The target is an Arm DNA-binding domain-containing protein from Enterobacterales.

Target sequence: MGKEEQDQRLPRGVTIRRHKSGQTIQITFTYRGILCRESLSRLDVNNKTLNYASRLLGEIQNKIALGTFA

Starting minibinder: NHVSEREVERMVRLALRAYRSGGRVVADVSDPDVAREVRRLAARLGDALTAVLAGDESARREAASAMRELLSIPSVTVTPVPGPNAQ

In silico complex, binder last:
């Protein structure tokens, strides 16, 4: 992880959670009034995986807007 | 994971109180393999809680059913978070 990936520079809804065993990418979105927080626990934290998380979150939010999410 | 009816009913009451006070219900998912199932259950729970708040008390059974399924997934934590008007 580089300094350019700090929380204030991360895409909206994508965060890095620190824990004893390392770091985990987490995405957050609201769906039908429930705040969902999903850990992408299989991914190492780097620019490639942060870009993937941002794209995944965008796809989720697009499906929610189109009514096709489930 | 074994979840009693009493715990399910307590969680539904806490979730409704959170909604009534302007709060929220948080679903934390630590295992990506269950994320899709959790999203489906979250939709059912959220819709049911909203229906109960709108006066459809019969939706309370659906809220309990969805809550029970969520609470039964070991990698999921459900947290009702009270709003500013709770208390």
């Amino acid at each position: 992880m580089g300094k350019e990936e700090q929380d204030q520079r991360l895409p909206r809804g994508v965060t890095i959670r620190r824990h004893k065993s390392g770091q985990t990418i987490q995405i957050t979105f609201t769906y039908r009034g429930i705040l969902c927080r999903e850990s992408l626990s299989r991914l190492d934290v780097n620019n490639k995986t942060l870009n993937y998380a941002s794209r995944l979150l965008g796809e989720i939010q697009n499906k929610i807007a189109l009514g096709t999410f489930a | 994971n074994h979840v009693s009816e009493r715990e399910v009913e307590r969680m539904v009451r806490l979730a409704l109180r959170a909604y009534r006070s302007g709060g929220r219900v948080v679903a934390d998912v630590s295992d990506p393999d269950v994320a899709r199932e959790v999203r489906r259950l979250a939709a059912r729970l959220g819709d049911a809680l909203t229906a109960v708040l709108a006066g459809d008390e019969s939706a309370r059974r659906e809220a309990a059913s969805a809550m029970r399924e969520l609470l039964s997934i070991p990698s999921v934590t459900v947290t009702p978070v009270p709003g500013p008007n709770a208390q």

All structures and binding effects here were predicted from modelled interfaces, and none was measured.

With R24M and G46L installed, the binder was predicted to be far inferior to the starting design. Binder R24, on the first strand, had rested against target L35, while G46, in the second helix, had only grazed target R32 and I34. The variant could not be placed reliably on the target. Leucine may have been too bulky for the glycine's space, but neither substitution was tested alone.

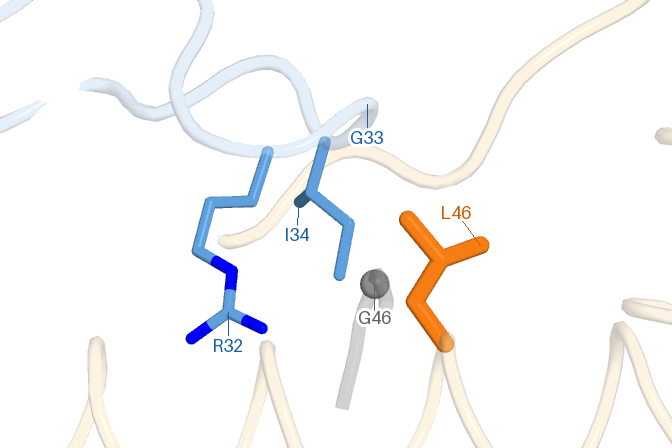
G46L near target R32, G33 and I34, with the old side chain in gray, the new one in orange and target residues in blue. In every panel, a dashed line is a polar contact in that particular model; the description keeps to bonds found in a majority of the models.

Introduced together, S30A and R39M were a large setback for predicted binding. Loop position 30 stayed at the fringe of the interface. In the second helix, M39 kept the arginine's packing against target F29, I60 and F69 but lost its salt bridge to target E38. Binder R36 also came close to the like-charged target K63, and binder P32 left target R42. Poorer charge pairing was a plausible cause, though S30A could have contributed.

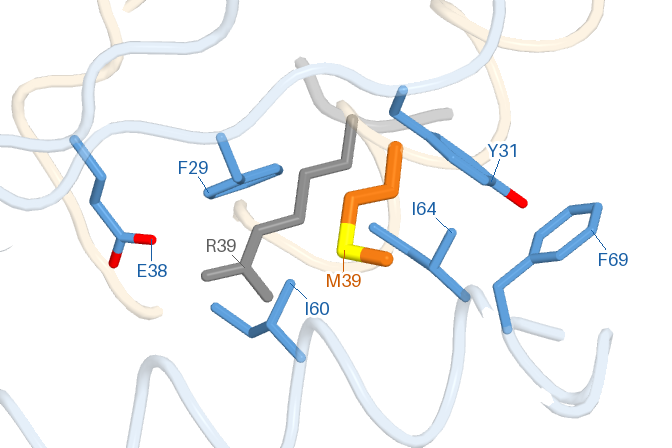
R39M among target F29, Y31, E38, I60, I64 and F69.

V29E with D31W probably impaired binding severely. Binder V29, on the first strand, had made backbone hydrogen bonds to target R37 and S39 and leaned on target E38, while D31, in the loop, had lightly touched target R42. No dependable pose emerged. A glutamate beside target E38 may have been repelled, although the bulky tryptophan was also a suspect.

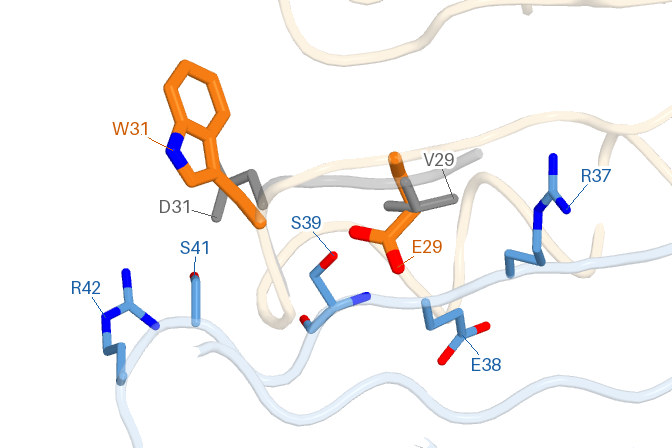
V29E and D31W laid onto the earlier design's pose, with target R37, E38, S39, S41 and R42.

In the variant combining R39M and L45P, the modelled interaction was greatly weakened. The binder's position became uncertain, so no new contacts could be read. Methionine could not replace the salt bridge from binder R39 to target E38, and proline may have distorted the second helix where L45 had met target I34.

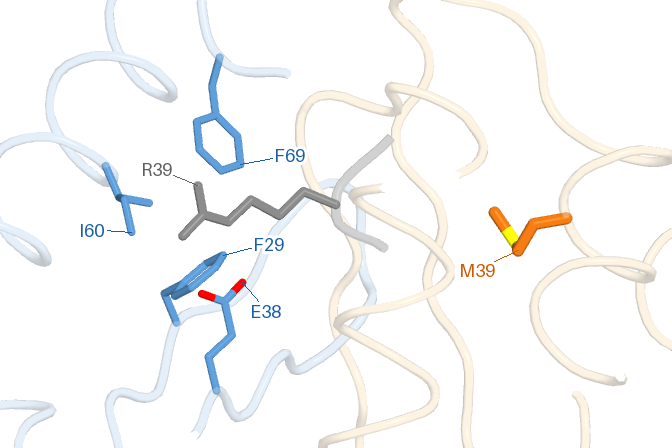
R39M laid onto the earlier design's pose, with target F29, E38, I60 and F69.

With L45K alone, the binder was expected to be much poorer, and it found no convincing pose. The leucine had covered target I34, so the result suggested that this hydrophobic contact tolerated a charged side chain badly.

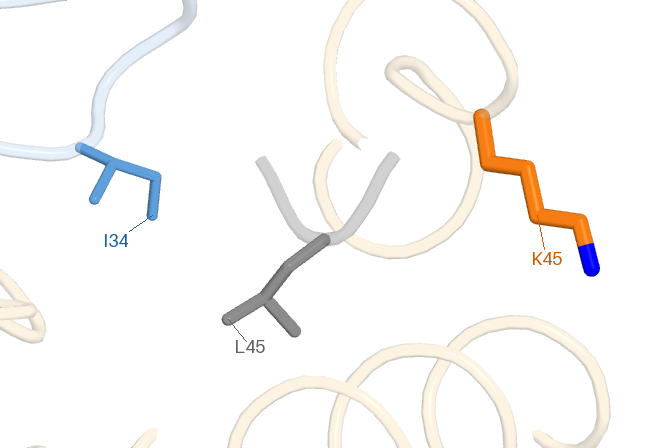
L45K laid onto the earlier design's pose, beside target I34.

A35E was a major setback for computed binding. The alanine, in the binder's second helix, had sat against target E38. Glutamate kept that contact but brought two negative charges together, and their repulsion was the likely cause.

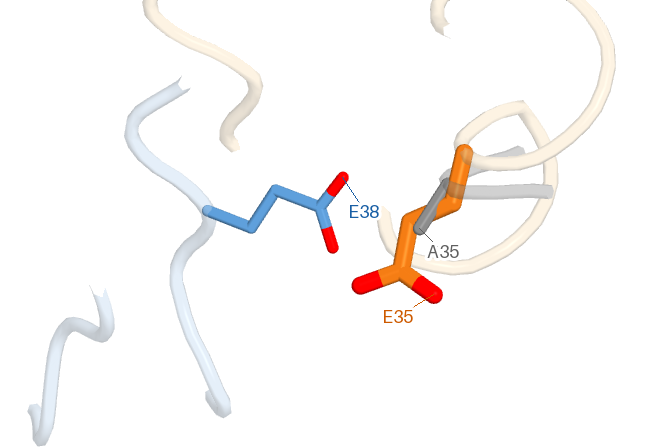
A35E beside target E38.

P32H probably made little difference to binding. At the start of the binder's second helix, proline had lain against target R42, whereas histidine lay against target L40. One contact apparently compensated for the other, and the starting sequence remained the best design so far.

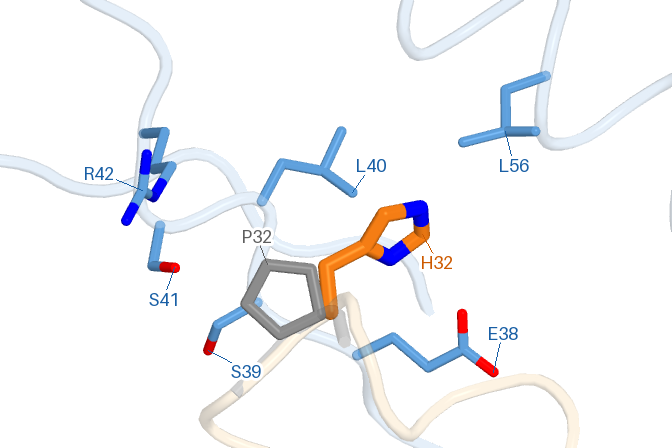
P32H with target E38, S39, L40, S41, R42 and L56.

In the R36M and R39V variant, the predicted interaction was weakened. Binder R36, in the second helix, had only brushed target A70, while M36 reached target I60 and K63. V39 still met target F29, I60 and F69, but the salt bridge to target E38 was gone. Elsewhere, binder D31 paired with target R42, binder P32 met target L40, and binder R40 met target F69. These gains seemed not to offset the lost bridge, although the two substitutions could not be judged separately.

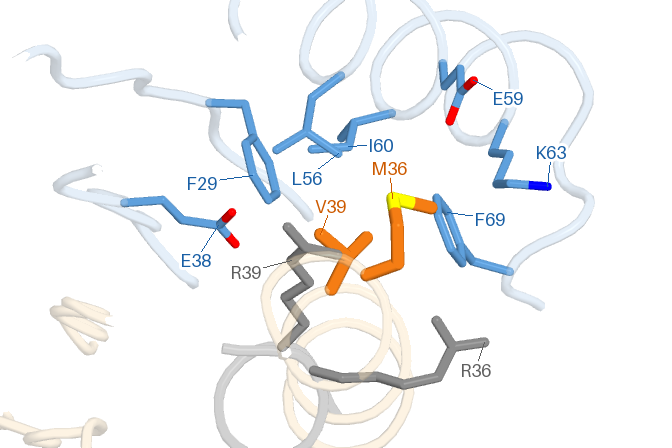
R39V and R36M with target F29, E38, L56, E59, I60, K63 and F69.

With D28Y installed, the binder was predicted to be far inferior. The aspartate, on the first strand, had packed against target R37 and formed a salt bridge with it. Tyrosine removed the charge and added bulk, either of which could explain why no trustworthy pose was found.

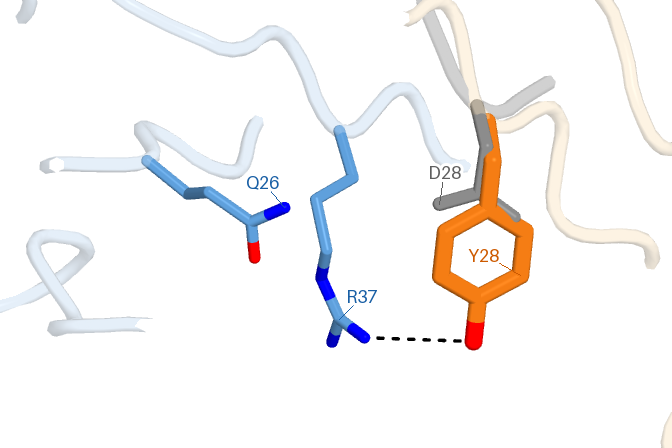
D28Y with target Q26 and R37.

Introduced at the same position, D28E was an improvement for predicted binding. Glutamate kept both the packing and the salt bridge with target R37, and added a salt bridge to target R17 and a hydrogen bond to target Q26. Its extra length presumably brought the negative charge within reach of these neighbors. This variant became the best design so far, and later steps carried E28.

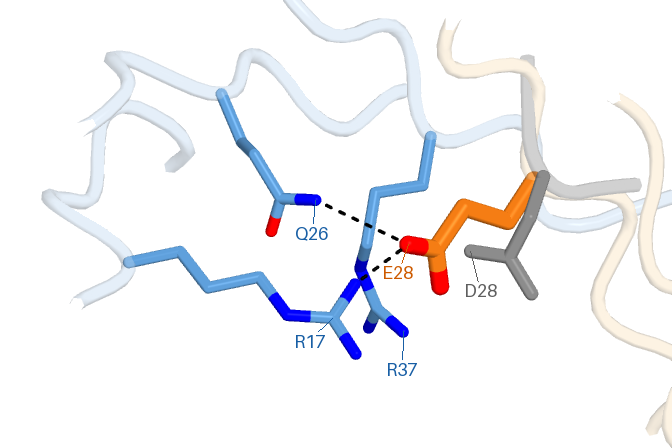
D28E with target R17, Q26 and R37.

R24I with E28W probably impaired binding greatly. Binder I24 rested on target L35 as the arginine had. W28 lay against target Q26 and R37 but gave up the glutamate's salt bridges and hydrogen bond. Nearby hydrogen bonds rearranged, with binder V25 gaining one to target G33 and binder S30 and R36 losing theirs to target S41 and A70. R24I was not isolated, but the result agreed with D28Y in suggesting that an aromatic ring was a poor replacement for the acid.

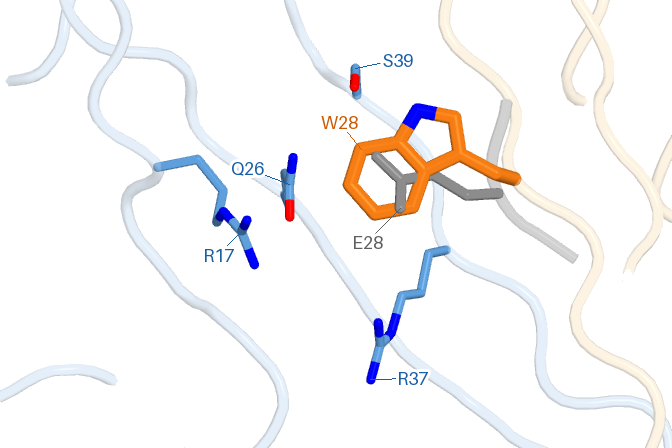
E28W with target R17, Q26, R37 and S39.

In the A27D and A35M variant, the computed interaction was much weaker, and the pose was unresolved. Binder A27 had made backbone hydrogen bonds to target L35 and R37, and aspartate, which is poorly suited to strands, may have disturbed that pairing. Methionine might also have crowded target E38, which binder A35 only just reached in the best design so far.

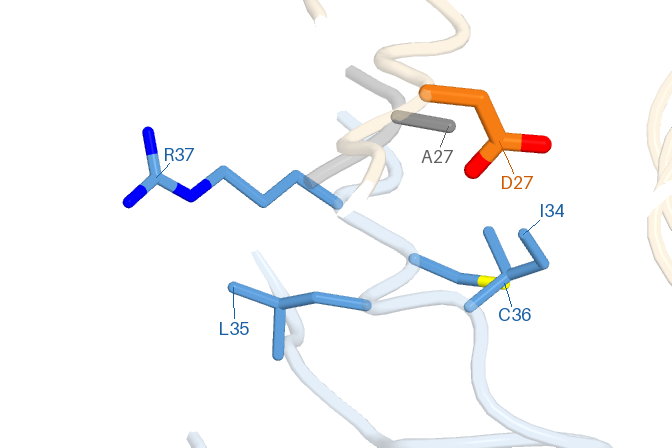
A27D with target I34, L35, C36 and R37.

With S30D installed, the binder was expected to be roughly equivalent. This loop residue kept its backbone hydrogen bond to target S41 and gained a salt bridge to target R17 and a hydrogen bond to target S39. The contacts did not explain the lack of benefit, and the serine was retained.

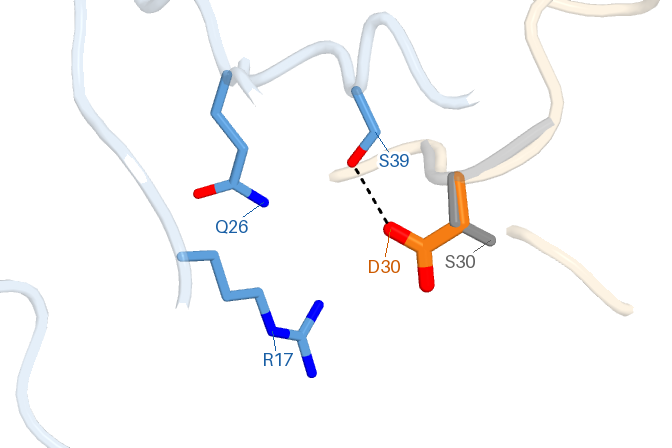
S30D with target R17, Q26 and S39.

Introduced together, A27I and V29W were an improvement for modelled binding. Both strand positions kept their backbone hydrogen bonds. Binder I27 added packing against target I34, and W29 extended the valine's contact with target E38 to target F29, C36 and R37. Binder Y19, in the first helix, settled against target R32 and G33, while binder E28 lost target R17 and Q26 but held on to R37. Fuller hydrophobic packing likely outweighed those losses, though neither substitution could be credited alone. Both were carried forward in the new best design so far.

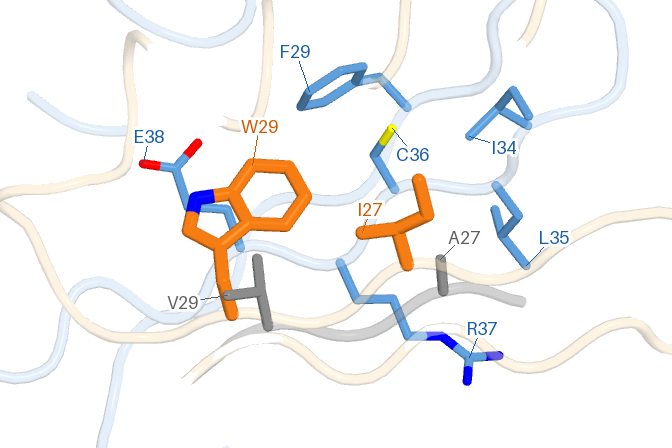
V29W and A27I with target F29, I34, L35, C36, R37 and E38.

V25S probably impaired binding severely. The binder's valine had packed against target I34 and made backbone hydrogen bonds to target G33 and L35. With serine, no credible placement was found. A small polar side chain offered less hydrophobic surface and less preference for a strand, which may have loosened this end of the pairing.

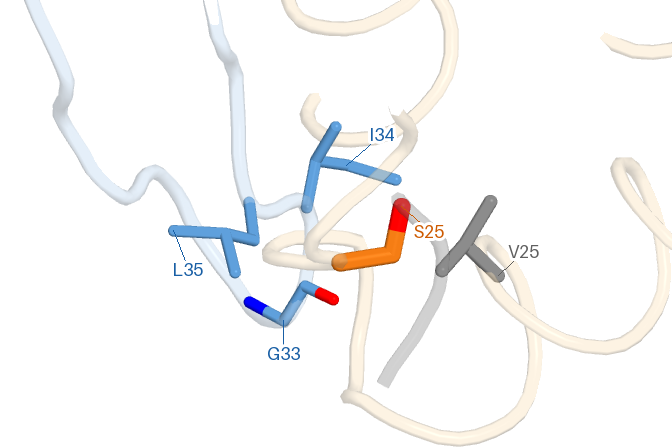
V25S laid onto the earlier design's pose, with target G33, I34 and L35.

In the V26T and A43S variant, the predicted interaction was essentially preserved. On the binder's first strand, threonine only skimmed target L35 and R37, where valine had packed. In the second helix, S43 kept the alanine's contacts with target Y31, F69 and A70 and added a hydrogen bond to the F69 backbone. The loss and gain may have cancelled, or both may have been minor. Neither substitution was kept.

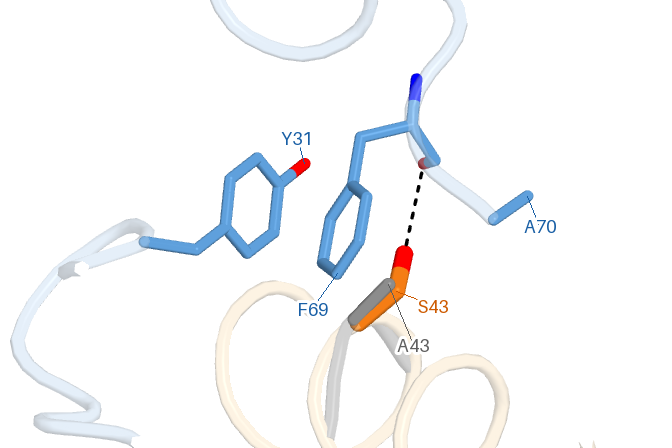
A43S with target Y31, F69 and A70.

The best design overall carried A27I, D28E and V29W. It was predicted to bind far better than the start, with a confidently modelled interface.

Final minibinder: NHVSEREVERMVRLALRAYRSGGRVVIEWSDPDVAREVRRLAARLGDALTAVLAGDESARREAASAMRELLSIPSVTVTPVPGPNAQ

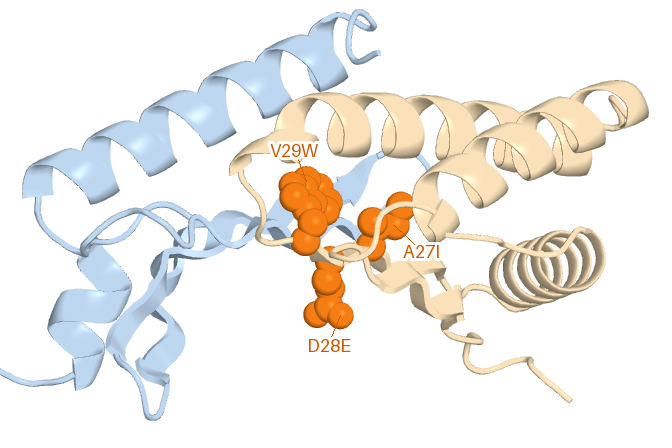
The whole final complex, with the target in pale blue, the binder in pale orange and side chains that differ from the start as orange spheres.

Taken together, the predictions favored a binder strand whose backbone paired with target G33, L35, R37 and S39 through positions 25, 27 and 29. They favored hydrophobic cover for target I34 from binder V25, I27 and L45, along with tryptophan at position 29 reaching target F29 and C36, although I27 and W29 were supported only as a pair. Binder position 28 needed an acid facing target R37, preferably glutamate. Arginine appeared best at binder position 39, where it could both pack against target F29, I60 and F69 and pair with target E38, though it was never replaced alone. Around this core, binder D31 and D33 paired with target R42, and binder D47 with target R32.

The predictions tolerated P32H, S30D and the combination of V26T and A43S, without clear gain. They disfavored serine at binder position 25, lysine at 45, aromatic rings at 28 and an acid at 35 beside target E38. On the weaker evidence of paired substitutions, they also argued against acids at binder positions 27 and 29, proline at 45 and a bulky residue at 46.